# Tuning a nanobody against an ArsR/SmtB family regulator

The target is a metalloregulator ArsR/SmtB family transcription factor from Actinomycetota: MNDADAVFAALADGTRRELLRAIATSGPTTATQLASTRHITRQAVAKHLSVLSDAGLVSGHRDGREVRFHADTEPLAAAREWIDATGAAWDRRLGRLRDLLNGPE

The starting binder is a 119-residue nanobody: QLQLVESGGGLVQPGGSLRLSCEASGFILRIIRMGWYRQAPGKQRELVAFIRRFGSTRYADSVKGRFTISRDNAKNTVYLQMNSLRPEDTAIYYCAAEQQVNMIADDYWGKGTPVTVSS

The predicted pose of the binder on its target:
């Protein structure tokens, strides 16, 4: 599985997207804290964090007795590059079609 | 468990070049960043450069344009090409890696390789 595939798979779930956004915007936090403001268990949060972690989107760091999760947006670059490249190819095709339709026929 | 072994240090004249290597071995699961720190006598250890799991790099301002970090994933090895060396680059250079196990990232350090830049 390439880097973009792993990111897209990890972010296919709405809860995982929301959790990643929460960590990225609020800074390092624990699974307990993430669960406390949502209607899911700490165990469910941990499972989502494991999937995000496998994709490189989060990592846990020990801080005393707790583990605080940090967001890492580096893997998003591969997904963004795929999106941009796909969109650019599509735009070039639309431009060629536009030229054919608007030119002498 | 994860072991880091540096090589390539030594004595070099100002303006010269050196290439440091660091090979990771032992229990390797998921290295999320790997790179170099340095410590000159009487100073705190400072970042030099690192490369992250997906290829992005970061450099200290003092080495930008002169040092280049690269990686060979097949060998679990990072390299630091140090060009235009200055006396202030004199330090012990430590390889460092951050490895993730069960979502938890821990730091690992090599023993260091000395670099001396002097006439």
């Amino acid at each position: 599985m390439n880097d973009a595939d792993a990111v897209f798979a990890a972010l296919a779930d709405g809860t995982r997207r929301e959790l990643l956004r929460a960590i990225a915007t609020s800074g390092p936090t624990t699974a307990t804290q993430l669960a406390s403001t949502r209607h899911i268990t700490r165990q469910a949060v941990a499972k989502h964090l494991s999937v995000l972690s496998d994709a490189g989107l989060v990592s846990g760091h020990r801080d005393g007795r707790e583990v605080r999760f940090h967001a890492d947006t580096e893997p998003l670059a591969a997904a963004r590059e795929w999106i941009d490249a796909t969109g650019a190819a599509w735009d070039r095709r639309l431009g060629r079609l536009r030229d054919l339709l608007n030119g002498p026929e | 468990q994860l072991q880091l072994v540096e090589s390539g240090g030594g004595l070099v004249q100002p303006g010269g070049s050196l290439r440091l290597s660091c090979e990771a071995s032992g229990f390797i699961l998921r290295i999320i960043r790997m790179g170099w720190y340095r410590q000159a006598p009487g100073k705190q250890r400072e970042l030099v450069a690192f490369i992250r799991r997906f290829g992005s790099t970061r450099y200290a301002d003092s080495v930008k344009g002169r040092f280049t970090i690269s990686r060979d994933n097949a060998k679990n090895t990072v390299y630091l090409q140090m060009n235009s060396l200055r006396p202030e680059d004199t330090a012990i250079y430590y390889c460092a890696a951050e490895q993730q196990v069960n979502m938890i990232a821990d730091d690992y350090w090599g023993k260091g390789t000395p670099v001396t830049v002097s006439s």

Numbering is sequential along each chain. The target site is rich in acids: Asp3, Asp54, Asp72, Glu74 and Glu81. It also offers strand backbone at Gly60 and a packing surface around Ser50, Ser53 and Phe69. The nanobody starts with CDR1 at target Asp54, CDR2 around Glu74 and CDR3 along the strand.

All structures and binding outcomes here are computed rather than measured. Each candidate is made from the reference, the best design so far, and its substitutions carry forward only if it becomes the new reference.

## 1. Position 98

Problem: Is glutamate 98 to methionine bad news for binding?

Solution: No, predicted binding rises, and this becomes the reference. In CDR3, Glu98 hydrogen-bonds to target His61, whereas Met98 only grazes target Asp72. The pose shifts, and binder Arg33 gains salt bridges to target Asp72 and Glu74, while binder Arg52 loses its bridge to Asp72. Removing a negative charge near these acids probably helps.

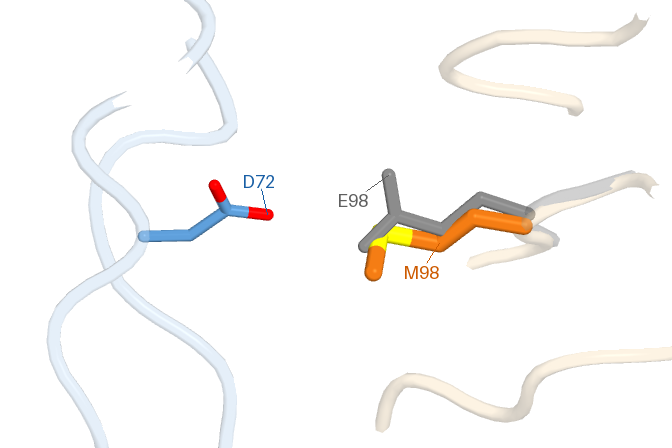
Glutamate 98 to methionine beside target Asp72, with the old side chain gray (overlaid on the new pose), the new one orange and the target blue. The close-ups each come from a single predicted structure, whose polar contacts are dashed; some don't hold up in repeat predictions, and the text doesn't count them.

## 2. Positions 30, 103 and 105

Problem: Would ordering arginine 30 to phenylalanine, methionine 103 to threonine and alanine 105 to tyrosine give a better binder?

Solution: No, a far worse one is predicted. In the reference, Arg30 pairs with target Asp54, while Met103 and Ala105 make backbone hydrogen bonds with target Gly60. The candidate cannot be placed reliably, and no single substitution can be blamed.

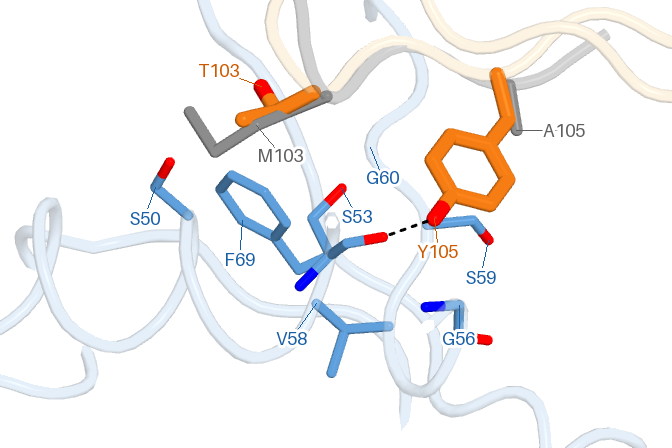
Methionine 103 to threonine and alanine 105 to tyrosine, near target Ser53, Gly60 and Phe69.

## 3. Position 28

Problem: Should isoleucine 28 to valine weaken binding?

Solution: No, predicted binding is about the same. Neither side chain at this CDR1 position touches the target consistently, which may be why losing a methyl group matters little.

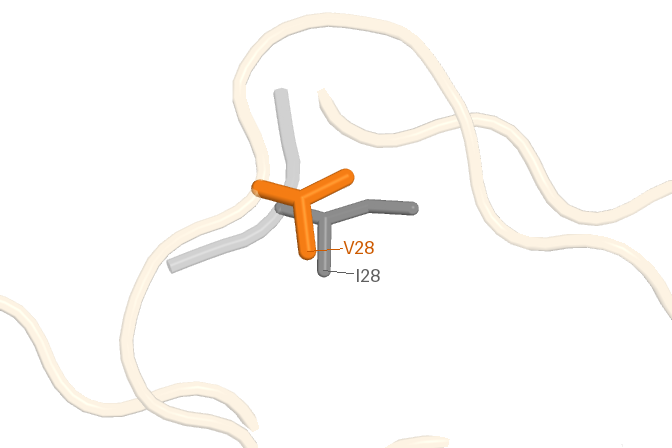
Isoleucine 28 to valine, with no target residue close enough to draw.

## 4. Positions 55, 103 and 104

Problem: What is expected from glycine 55 to tyrosine, methionine 103 to threonine and isoleucine 104 to asparagine?

Solution: Binding is expected to be greatly impaired, and no dependable pose emerges. In the reference, Gly55 bonds through its backbone to target Asp3, Met103 rests against target Phe69, and Ile104 against target Val67. Crowding in CDR2 or lost hydrophobic packing in CDR3 could be responsible.

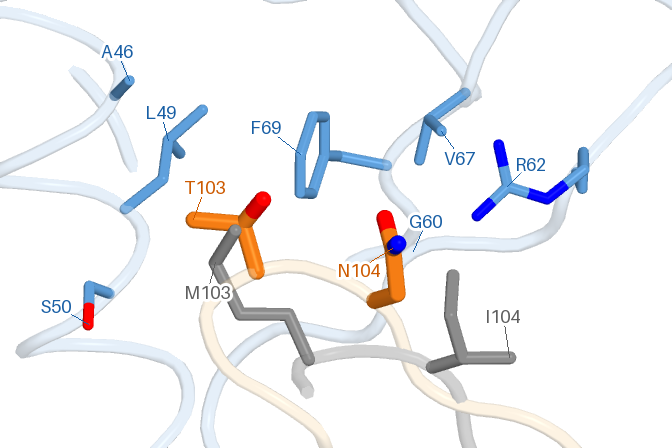
Methionine 103 to threonine and isoleucine 104 to asparagine, near target Leu49, Val67 and Phe69.

## 5. Positions 30, 56 and 105

Problem: Are arginine 30 to lysine, serine 56 to isoleucine and alanine 105 to leucine bad news?

Solution: Yes, predicted binding suffers badly, and the pose is uncertain. Lysine keeps the charge that pairs with target Asp54, but isoleucine lacks the hydroxyl that bonds to target Asp3, and leucine adds bulk by target Gly60. Their effects cannot be separated.

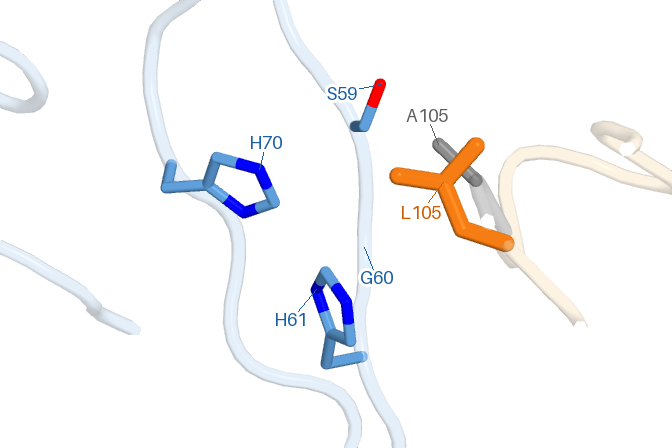
Alanine 105 to leucine, near target Ser59, Gly60 and His61.

## 6. Position 52

Problem: Would arginine 52 to serine give a better binder?

Solution: No, the prediction is far worse. In CDR2, Arg52 lies against target Asp3 and Ala78 and forms a salt bridge with Glu74. Serine, probably too short, makes no lasting contact, and binder Arg53 and Phe54 lose their backbone bonds to target Asp3.

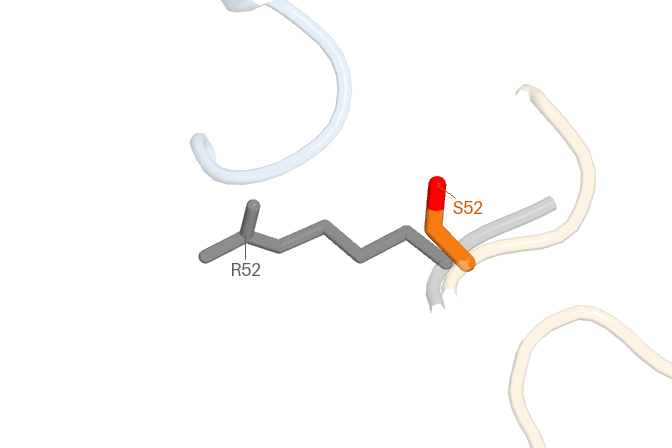
Arginine 52 to serine, overlaid on the new pose, with no target residue close enough to draw.

## 7. Positions 50, 52 and 104

Problem: Should a candidate with phenylalanine 50 to isoleucine, arginine 52 to glycine and isoleucine 104 to tryptophan bind worse?

Solution: Yes, it is predicted to bind far worse, with no trustworthy pose. In the reference, Phe50 and Arg52 both engage target Glu74, and Ile104 meets target Gly60 and Val67. Losing the arginine may suffice, given candidate 6.

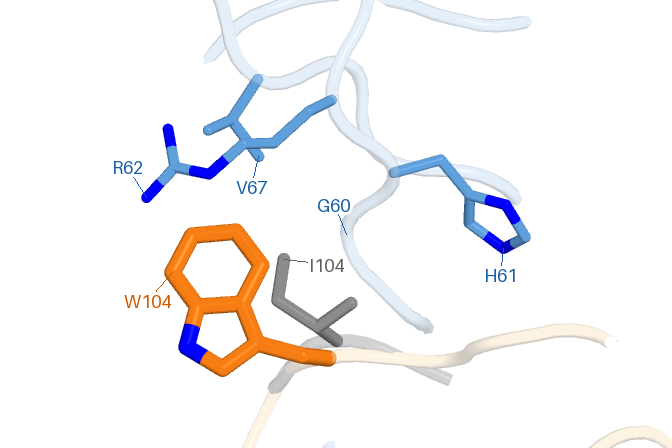
Isoleucine 104 to tryptophan, near target Gly60, Arg62 and Val67.

## 8. Positions 32, 98 and 104

Problem: What is the outlook for isoleucine 32 to leucine, methionine 98 to arginine and isoleucine 104 to leucine?

Solution: Predicted binding improves, and all three enter the reference. Leu32 settles against target Gly56, which isoleucine only brushes. Arg98 turns a glancing contact with target Asp72 into a salt bridge and hydrogen-bonds to target Ser59. Leu104 keeps target Gly60 and trades Val67 for Arg62. The charge pairing plausibly helps, though the credit cannot be divided here.

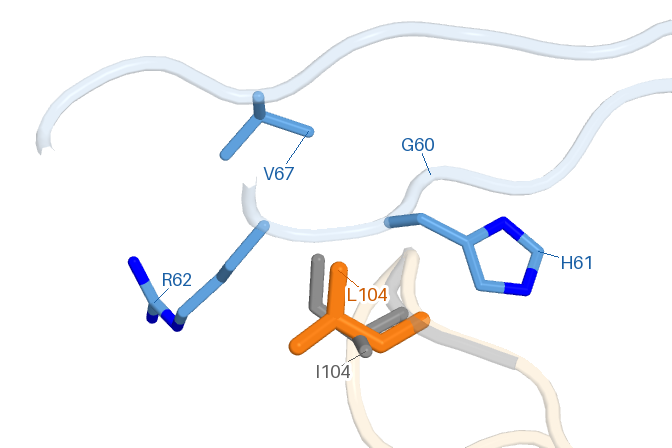
Isoleucine 104 to leucine, near target Gly60, Arg62 and Val67.

## 9. Position 52

Problem: Is arginine 52 to asparagine bad news?

Solution: Yes, computed binding falls sharply. Arg52 now bridges to target Glu74 and Glu81, whereas asparagine only hydrogen-bonds to target Asp3. Binder residues 54 to 56 also lose their backbone bonds to that aspartate, suggesting that the long, charged side chain holds CDR2 in place.

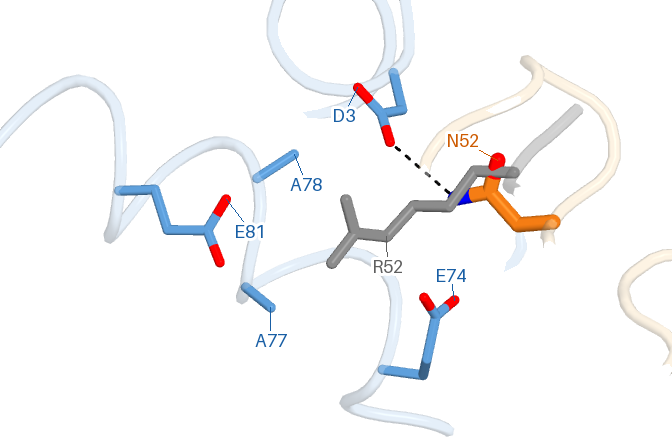
Arginine 52 to asparagine, near target Asp3, Glu74 and Glu81.

## 10. Position 33

Problem: Would ordering arginine 33 to aspartate give a better binder?

Solution: No, a much worse one is predicted, without a reliable pose. In CDR1, Arg33 pairs with target Asp72 and leans on Glu74. Aspartate would probably repel both.

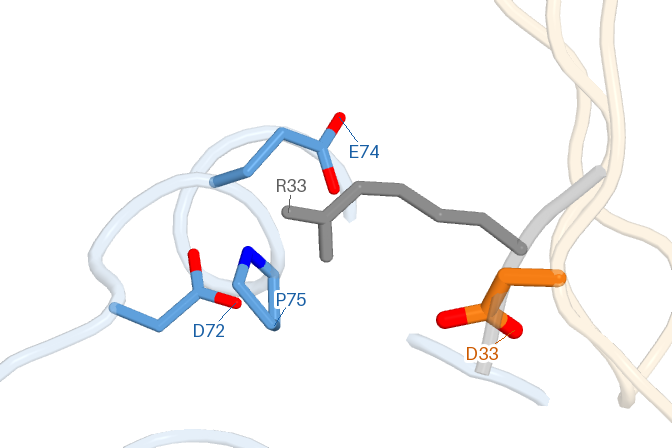
Arginine 33 to aspartate, overlaid on the earlier pose, near target Asp72, Glu74 and Pro75.

## 11. Positions 52, 56 and 57

Problem: Should arginine 52 to serine, serine 56 to lysine and threonine 57 to asparagine weaken binding?

Solution: Yes, by a large predicted margin. Ser52 offers a hydrogen bond to target Glu74 in place of the arginine's salt bridges. Lys56 pairs with target Glu81 instead of holding Asp3, and Asn57 loses a faint contact with target Glu81. The new charge apparently cannot cover these losses.

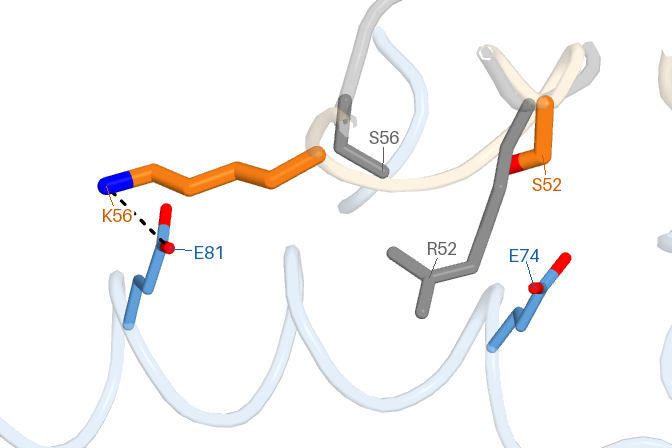
Arginine 52 to serine and serine 56 to lysine, overlaid on the new pose, near target Glu74 and Glu81.

## 12. Positions 33, 53 and 103

Problem: What is expected from arginine 33 to alanine, arginine 53 to tyrosine and methionine 103 to valine?

Solution: Modelled binding is severely impaired. In the reference, these positions engage target Asp72, the Asp54 backbone and Phe69, respectively. With every CDR altered and no credible pose, the cause stays open.

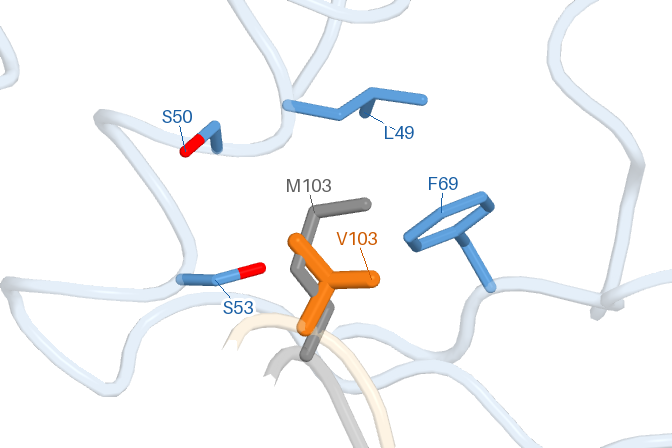
Methionine 103 to valine, near target Ser50, Ser53 and Phe69.

## 13. Position 54

Problem: Is phenylalanine 54 to leucine bad news?

Solution: No, the prediction is neutral. Leucine at this CDR2 position loses target Ala6 but still covers Met1, Asn2 and Asp3 and keeps its backbone bond. The ring seems dispensable.

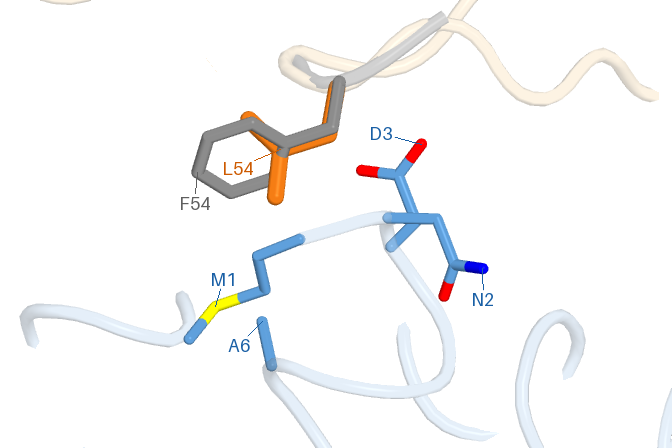
Phenylalanine 54 to leucine, near target Met1, Asn2, Asp3 and Ala6.

## 14. Position 54

Problem: Would phenylalanine 54 to tyrosine give a better binder?

Solution: No, an equivalent one is predicted. Tyrosine keeps the same contacts with the target's N-terminus, and its hydroxyl finds no new partner there.

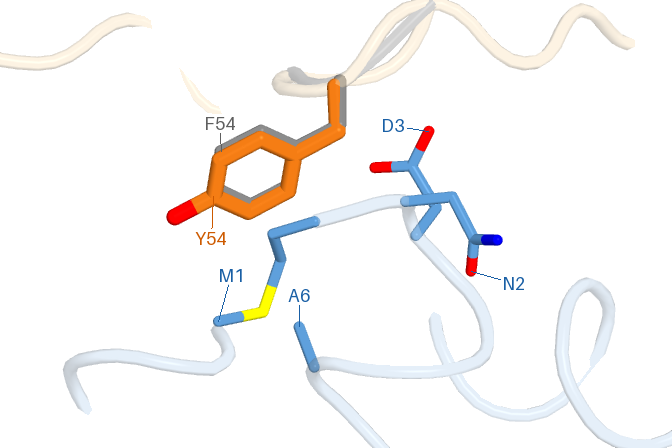
Phenylalanine 54 to tyrosine, near target Met1, Asn2, Asp3 and Ala6.

## 15. Position 104

Problem: Should leucine 104 to tyrosine weaken binding?

Solution: No, expected binding is about the same. Tyrosine keeps target Gly60, adds His61 and hydrogen-bonds to Arg62. Binder Met103 loses contact with target Ser50 and Ser53, perhaps cancelling the gain.

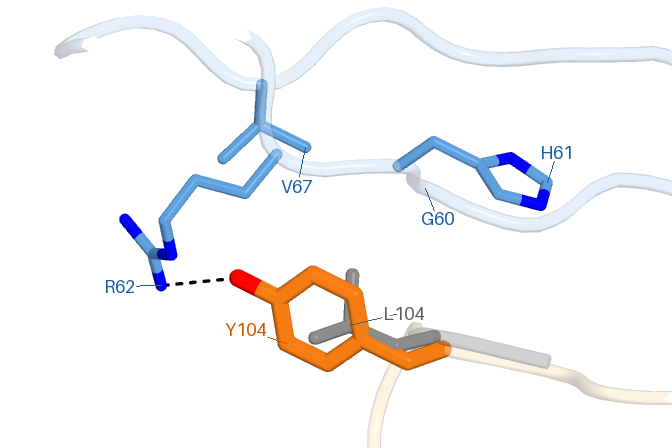
Leucine 104 to tyrosine, near target Gly60, His61 and Arg62.

## 16. Position 98

Problem: What is the outlook for arginine 98 to glutamate?

Solution: Predicted binding is greatly impaired. The bonds to target Ser59 and Asp72 vanish, leaving a negative charge beside that aspartate. Repulsion would fit both this result and candidate 1.

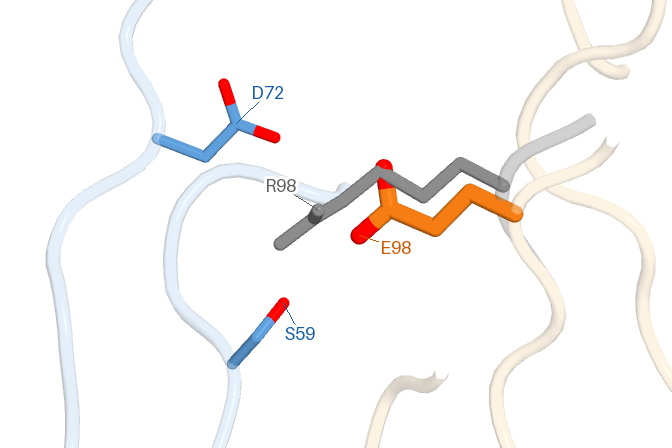
Arginine 98 to glutamate, near target Ser59 and Asp72.

## 17. Position 32

Problem: Is leucine 32 to valine bad news?

Solution: Yes, predicted binding suffers. Valine appears too short to reach target Gly56. Binder Arg33 also stops resting on target Glu74, and binder Arg98 loses its bond to target Ser59.

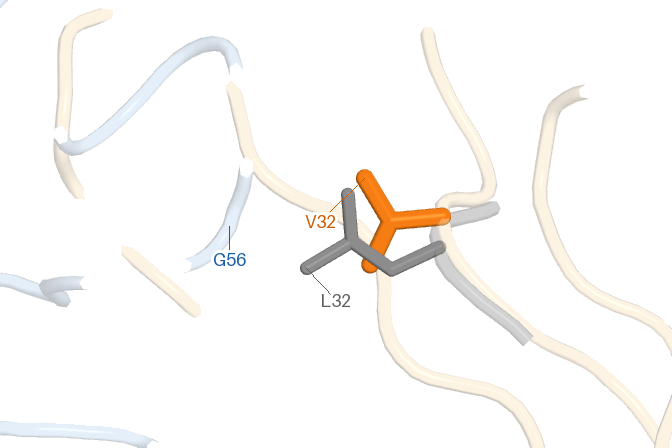
Leucine 32 to valine, near target Gly56.

## What this target wants

The best design is candidate 8, predicted to bind far better than the start: QLQLVESGGGLVQPGGSLRLSCEASGFILRILRMGWYRQAPGKQRELVAFIRRFGSTRYADSVKGRFTISRDNAKNTVYLQMNSLRPEDTAIYYCAARQQVNMLADDYWGKGTPVTVSS

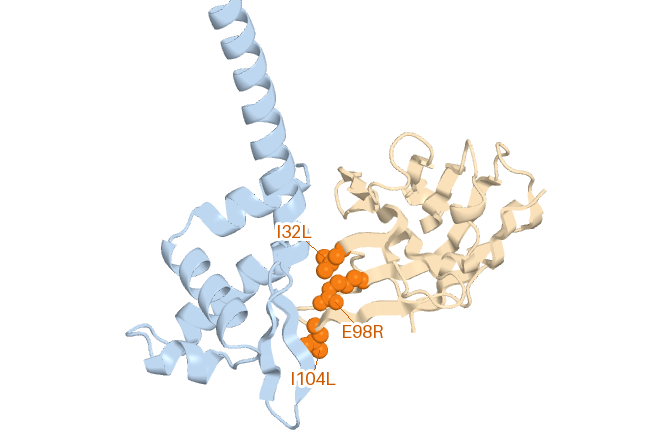
The final complex, with the target pale blue, the binder pale orange and side chains that differ from the start as orange spheres.

The predictions favor arginines at binder positions 33, 52 and 98, facing target Asp72, Glu74 and Glu81, and a leucine at 32 that reaches target Gly56. They favor keeping the CDR2 backbone and binder Ser56 against target Asp3, and binder Met103 along the target strand, although those side chains are only tested in combination.

There is room for valine at binder position 28, leucine or tyrosine at 54 and tyrosine at 104, without predicted gain. The predictions argue against acids at 33 or 98, short neutral residues at 52 and valine at 32.